A single arginine, set in a helix, was the only basic residue at a site otherwise lined by glutamates and by small or nonpolar side chains. The site belonged to the molybdopterin synthase sulfur carrier subunit from Gemmatimonadota, and the binder was a nanobody. All structures and changes in binding described here were computed, and none was measured.

Target sequence: MLTSRLESAAIHVQLFARYADLLGAGSVELPAEGVATVGDVLARIRALPGGSDIGSGALVAVNLRQARPDQPVSPGDEVAVLPPLAGG

Starting nanobody: QVQLQESGGGLVQAGGSLRLSCAASERTDSLLLYGWFRQGPGKEREFAAAINWSDGSTYYADSVKGRFTISRDNDKNTVYLQMNSLKPDDTAVYYCAASEFVILEKLSNLRLYGYWGQGTQVTVSS

In silico complex, binder last:
Amino acid sequence: MLTSRLESAAIHVQLFARYADLLGAGSVELPAEGVATVGDVLARIRALPGGSDIGSGALVAVNLRQARPDQPVSPGDEVAVLPPLAGG
Amino acid sequence: QVQLQESGGGLVQAGGSLRLSCAASERTDSLLLYGWFRQGPGKEREFAAAINWSDGSTYYADSVKGRFTISRDNDKNTVYLQMNSLKPDDTAVYYCAASEFVILEKLSNLRLYGYWGQGTQVTVSS
């Protein structure tokens, strides 16, 4: 199959543990258009059905490194959203 | 602002073929998923097929797998549904739909799709 590559046009989000249960999905692809930061990714995820229950304590990693809401994201990045695991 | 327009519906004998087209009014990088749904007489609207525009991956409902093929033409902003070996049970209004998101667990969920065409009638006679 010929694939016209538009891979750089999407951001890949992985949802873990109860967040996957809340959305009914372990992964979401969203368009990179209009998405500049981790905060933008979270806003899009929270707008999905079930996503409003992903609270402010969510941990985010971009390409396996912990990230803050203002950190940039690029097309093709892997973004992981996890419940807080730190005791505390 | 994106409008979807279906075409290619009509009357066909059982065992025949039809090709549906869905033209998008403008190119947009924000629509990653295109699909076809259908609604038979007295039935709920149901998923038939979808294509991930970014990587070309395709997905099918069990009832059409092996008989229908979804495809795309990037240059024409158009999605196709090739329907072979048609059966009377395939009689339905066929709708093109699109979404900003690809969520594999929800491809058959109508709420995933924010953009819909007007529908085109396919009638399969015995």

Residues were numbered sequentially along each chain, without an antibody scheme. At the start, the binder's CDR3 lay along the target strand around V28 and E29, with CDR1 beside target P31 and CDR2 near target E29. Each round began from the running best, and every replacement was in the binder.

Round 1 combined D55->G + E100->Y. D55, in CDR2, had sat near the like charge of target E29, and E100, in CDR3, had rested on target P31. Carrying both was predicted to lower affinity sharply. G55 made no lasting contact and Y100 still met P31, so the contacts did not explain the loss.

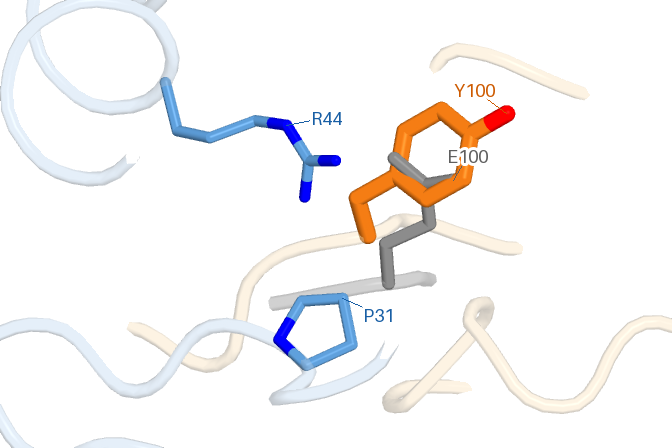
E100->Y near target P31 and R44, with the old side chain gray, the new one orange and target residues blue. Throughout, dashed lines are the polar contacts of just the one model drawn; some don't hold up in repeat predictions, and the text doesn't count them.

Round 2 tested S54->D + E105->I. S54, in CDR2, had grazed target S4, E7 and E29, while E105, in CDR3, had touched target A25 and hydrogen-bonded to the G26 backbone. This variant was modelled as a far weaker binder than the running best. It could not be placed reliably; an added acid near glutamates and a forfeited hydrogen bond were both possible causes.

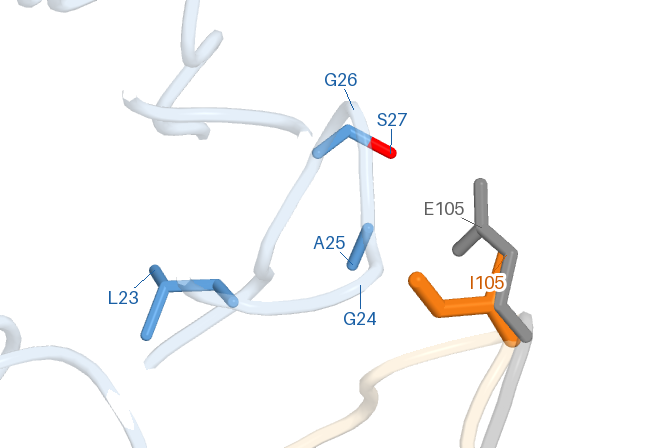
E105->I, overlaid on the earlier design's pose, beside target L23 to S27.

Round 3 made S30->R + L32->T + S54->G. In CDR1, S30 had brushed target P31 and L32 had covered target E29, L30 and P31; S54 had been peripheral. Following these replacements, the target was expected to be bound much worse. R30 reached target E33 and G54 skimmed target T3, but T32 kept only P31, suggesting a cost in lost packing.

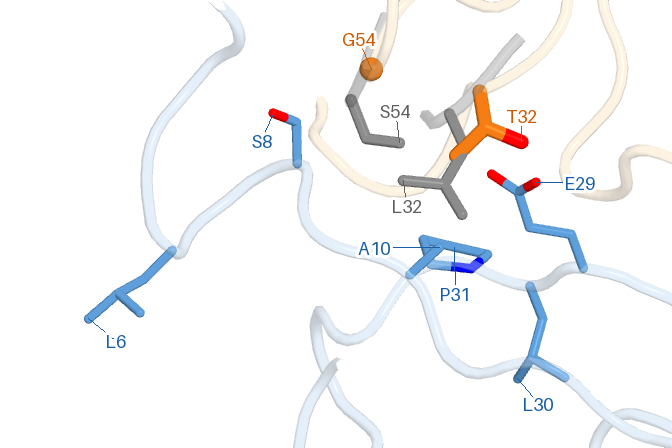
L32->T + S54->G with target S8, A10, E29, L30 and P31.

Round 4 shortened the acid lying on target P31, through E100->D. According to the structural model, binding increased. D100 formed a salt bridge and a backbone hydrogen bond with target R44, and neighbouring contacts shifted, with binder W53 meeting target S8 and binder F101 exchanging target L30 for P49. The shorter side chain probably positioned its charge better for the arginine. This became the running best.

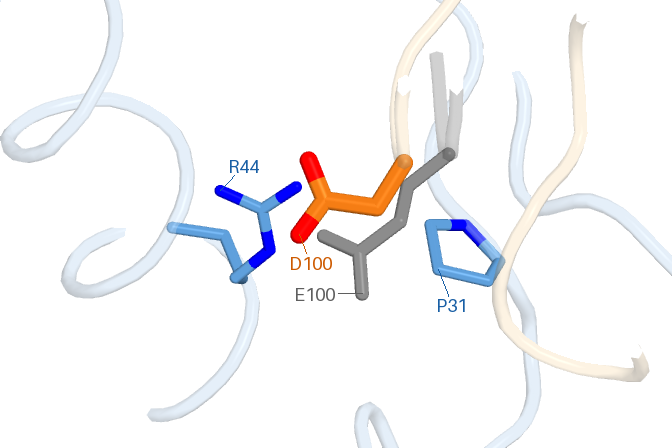
E100->D with target P31 and R44.

Round 5 paired L32->I + F101->L. L32 had covered target E29 to P31, and F101, in CDR3, had lain against target V28, L48 and P49. The running best was predicted to remain the better binder. I32 kept the same partners, whereas L101 lost P49, perhaps because leucine filled this hydrophobic patch less fully than a ring.

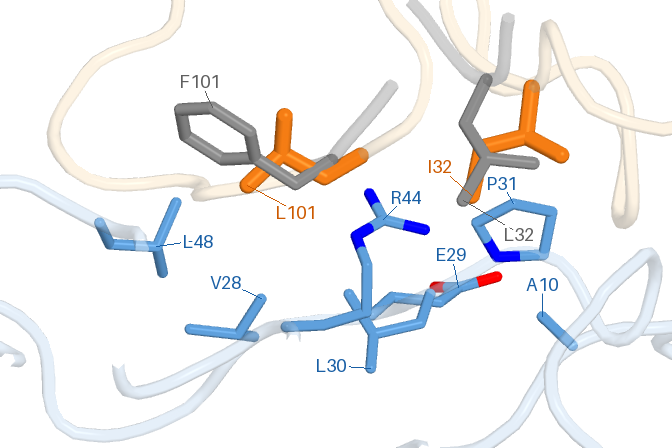
L32->I + F101->L with target V28 to P31, R44 and L48.

Round 6 introduced S54->Y, at a serine by then hydrogen-bonded to target E29. Modelled affinity fell. Y54 leaned on target L6 and A9, but the bond disappeared, as did binder W53's contact with target S8. The ring may have been too bulky here.

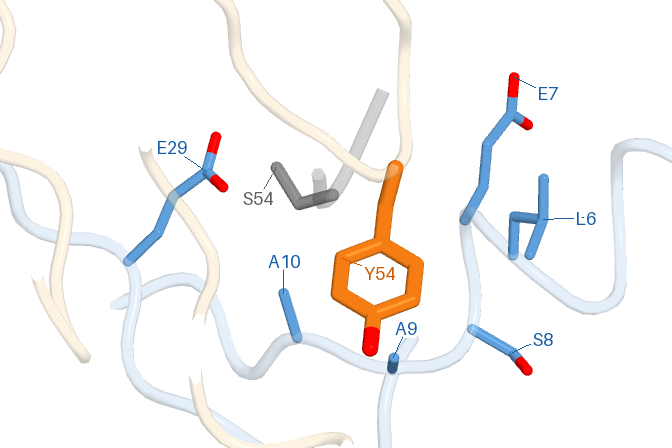
S54->Y with target L6 to A10 and E29.

Round 7 tested I103->L, at a CDR3 residue resting on target V28. The variant was computed to be a weaker binder. L103 retained V28 and added target A25, while binder F101 slipped off target P49. Isoleucine's beta-branched shape may have supported the loop better.

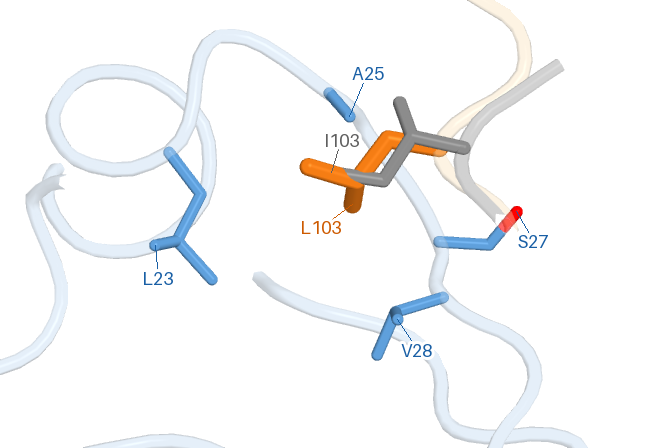
I103->L with target L23, A25, S27 and V28.

Round 8 made D29->E + L32->V. D29, in CDR1, had been close to the like-charged target E33, and L32 had spanned target E29 to P31. Afterwards the target was expected to be bound worse. E29 of the binder pressed against E33, and V32 reached only P31. Repulsion and thinner packing could each have contributed.

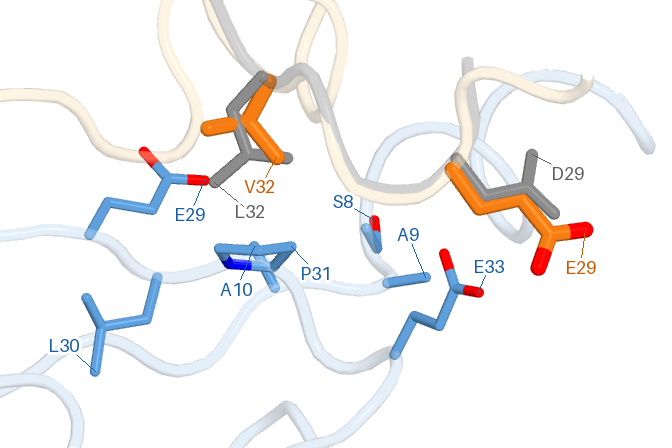
D29->E + L32->V with target S8 to A10, E29 to P31 and E33.

Round 9 combined S30->R + L32->Q. Both old residues had touched target P31, and L32 also target E29 and L30. In the model, binding decreased. R30 met target E33, while Q32 hydrogen-bonded to the target A9 backbone and kept L30 and P31. Both Q32 and binder S54 lost target E29, hinting that a polar residue fitted position 32 poorly.

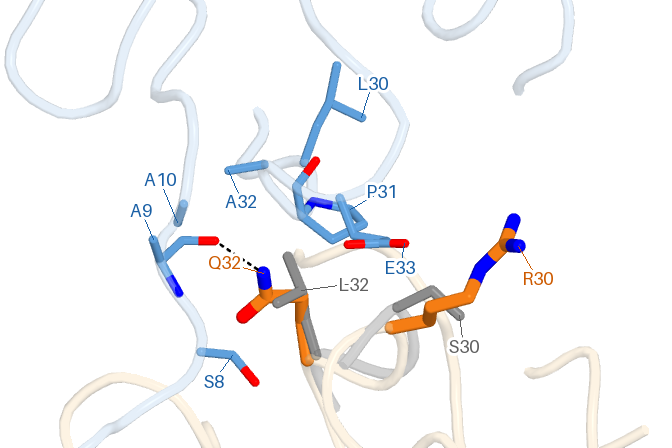
S30->R + L32->Q with target S8 to A10 and L30 to E33.

Round 10 tried E105->H, where the glutamate now only skirted target A25 and G26. The running best was predicted to keep its advantage. H105 found no stable partner, and so small a change in contacts left the result unexplained.

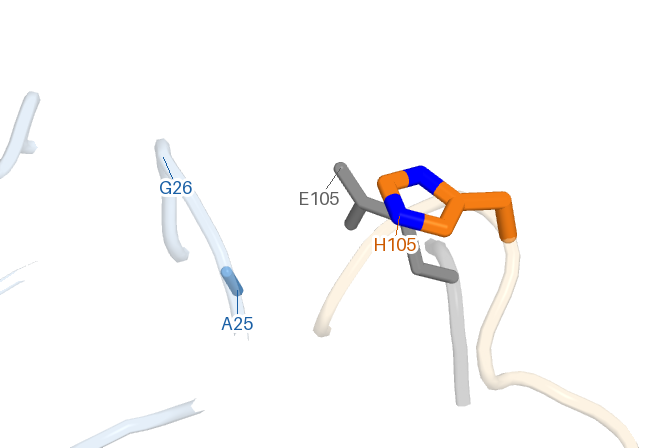
E105->H beside target A25 and G26.

Round 11 made D100->Y + F101->Y. D100 had paired with target R44, and F101 had covered target V28, L48 and P49. With both tyrosines, computed affinity dropped. Y100 lay on target P31, while Y101 touched target V28, L30, R44 and L48 and hydrogen-bonded to the R44 backbone. These contacts apparently could not make up for the salt bridge.

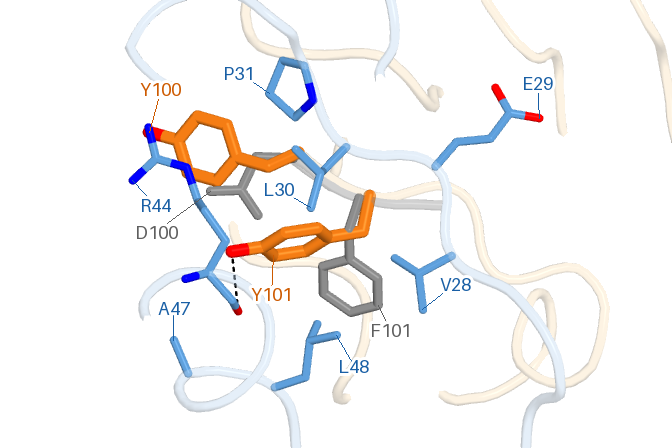
D100->Y + F101->Y with target V28 to P31, R44 and L48.

Round 12 tested L32->Y + S54->D. L32 had rested on target E29 to P31, and S54 had hydrogen-bonded to target E29. The variant was predicted to be a far weaker binder. No dependable pose emerged, as in the earlier round containing D54. That recurrence pointed toward charge repulsion, although crowding by Y32 was also possible.

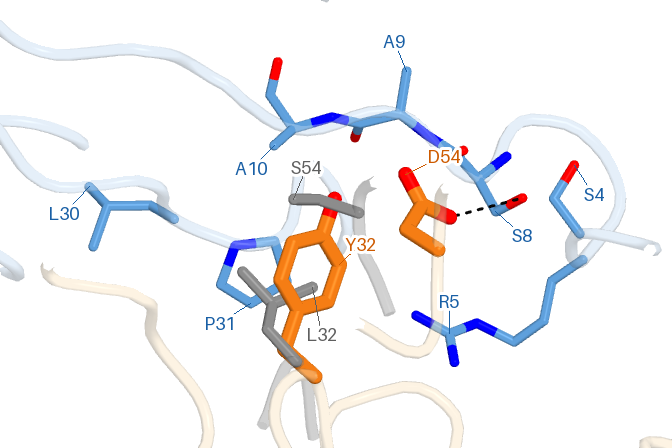
L32->Y + S54->D with target S4, R5, S8 to A10, L30 and P31.

Round 13 combined S30->R + F101->Y. S30 had touched target P31, and F101 target V28, L48 and P49. Following this pair, the target was expected to be bound better. R30 lay against target E33, a plausible charge match despite nearby target R44, and Y101 kept V28 and L48. Neither replacement was isolated, but both had appeared in losing variants that also altered L32 or D100, which were intact here. This became the running best.

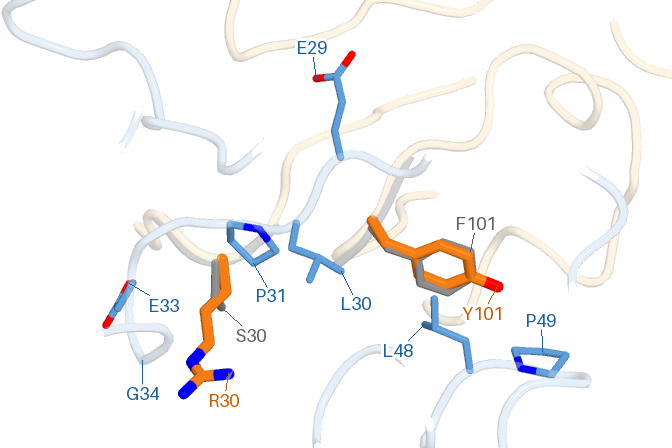
S30->R + F101->Y with target E29 to P31, E33, L48 and P49.

Round 14 introduced V102->N. This CDR3 valine had packed against target E29, and their backbones had been hydrogen-bonded. According to the model, binding weakened. N102 preserved the backbone bond and added another to E29, but the packing went, along with binder K106's bond to the target L23 backbone. Valine's nonpolar surface and preference for strands probably suited this pairing better.

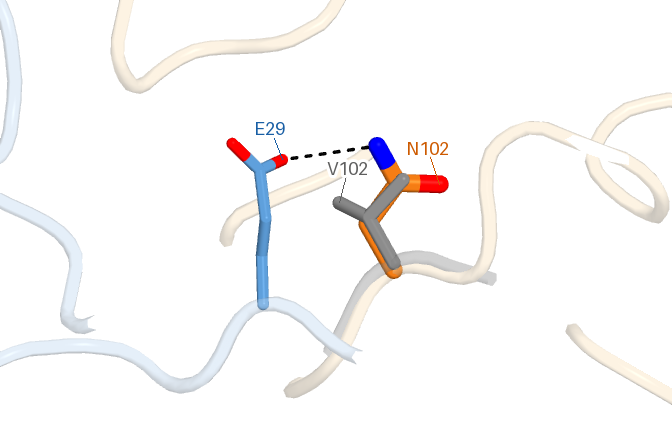
V102->N opposite target E29.

Round 15 made L32->A, trimming a side chain that covered target A10, E29, L30 and P31. The running best was predicted to stay ahead. A32 touched only P31. As a lone replacement, it gave the clearest indication that leucine's packing mattered.

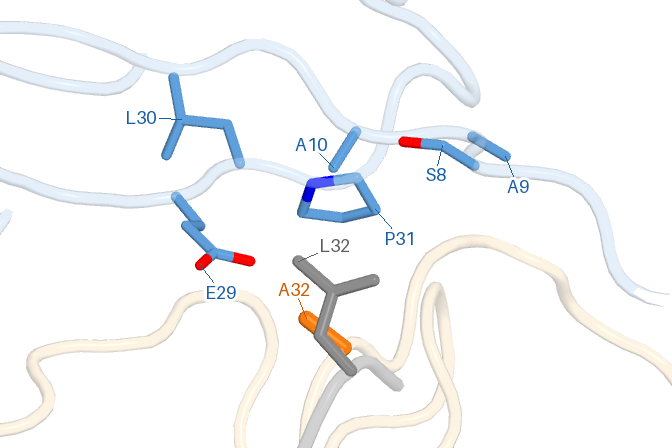
L32->A with target S8 to A10 and E29 to P31.

Round 16 brought together D29->L + D55->S + L112->S. D29 had lain against the like-charged target E33 and made a backbone hydrogen bond with target S8. D55 had grazed target E7, and L112, in CDR3, had no persistent contact. With all three, predicted affinity rose. L29 settled against target E7 and E33, while neither serine engaged the target. Removing acids from a glutamate-rich neighbourhood was a likely reason, though no single replacement could be credited. This became the running best.

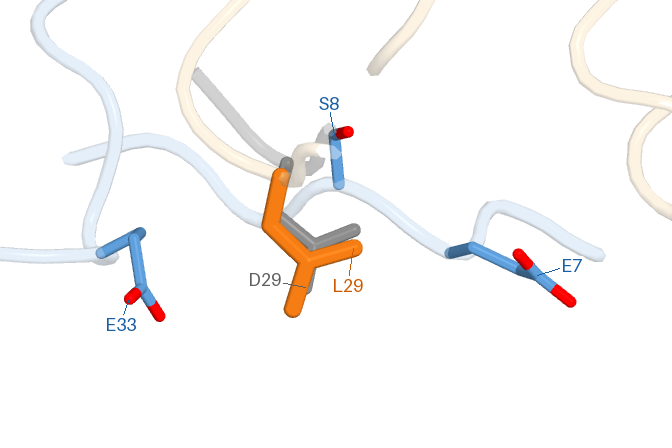
D29->L with target E7, S8 and E33.

Round 17 tested L31->N + W53->Q + Y101->M. L31, in CDR1, had skimmed target S8; W53, in CDR2, target E7 and S8; and Y101 had rested on target V28 and L48. The variant was modelled as a weaker binder. N31 made no lasting contact, Q53 met target L6, and M101 added target L30. Binder D100 lost its backbone bond to target R44, so removing the adjacent ring may have unsettled CDR3.

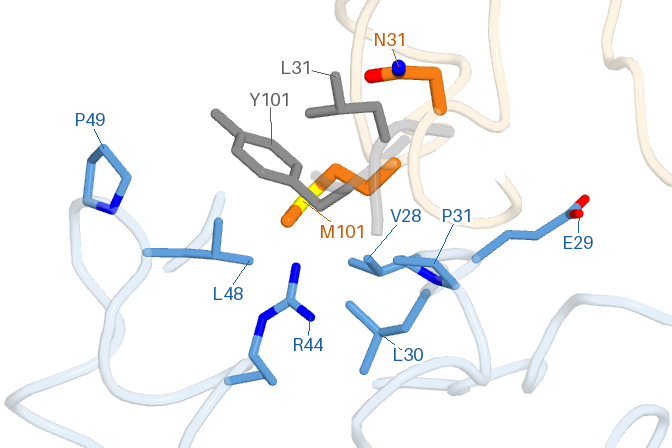
L31->N + Y101->M with target V28 to P31, R44, L48 and P49.

The overall best was the design from round 16, carrying D29->L + S30->R + D55->S + E100->D + F101->Y + L112->S. It was predicted to bind far better than the starting nanobody, with a confidently modelled interface.

Final nanobody: QVQLQESGGGLVQAGGSLRLSCAASERTLRLLLYGWFRQGPGKEREFAAAINWSSGSTYYADSVKGRFTISRDNDKNTVYLQMNSLKPDDTAVYYCAASDYVILEKLSNLRSYGYWGQGTQVTVSS

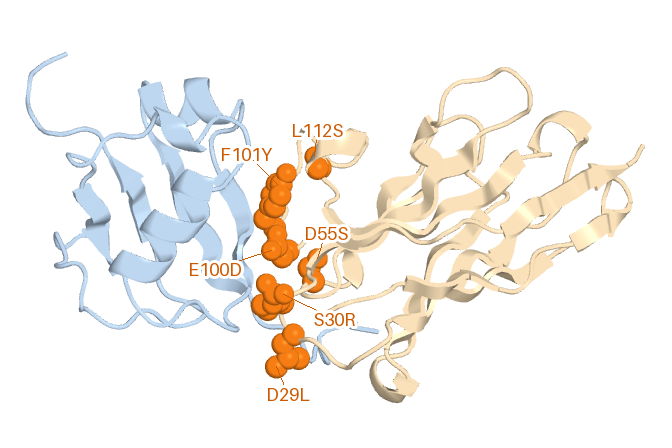
The final complex, with the target pale blue, the binder pale orange and side chains differing from the start shown as orange spheres.

The predictions favored a binder anchored by CDR3: aspartate at 100 for target R44, an aromatic ring at 101 over target V28 and L48, valine at 102 paired with target E29, and isoleucine at 103 on V28. In CDR1 they favored leucine at 32 across target A10 and E29 to P31, since every variant altering it fared worse. Near target E7 and E33, they favored neutral or basic partners, as in binder L29, R30 and the unchanged R27, which formed a salt bridge with E7. Serine suited position 54, where it finally hydrogen-bonded to the target S8 backbone, and glutamate was preferred at 105 for unclear reasons. The changes to avoid were acids facing the target's glutamates, bulk at 54, smaller or polar residues at 32, polarity at 102, and loss of the R44 salt bridge.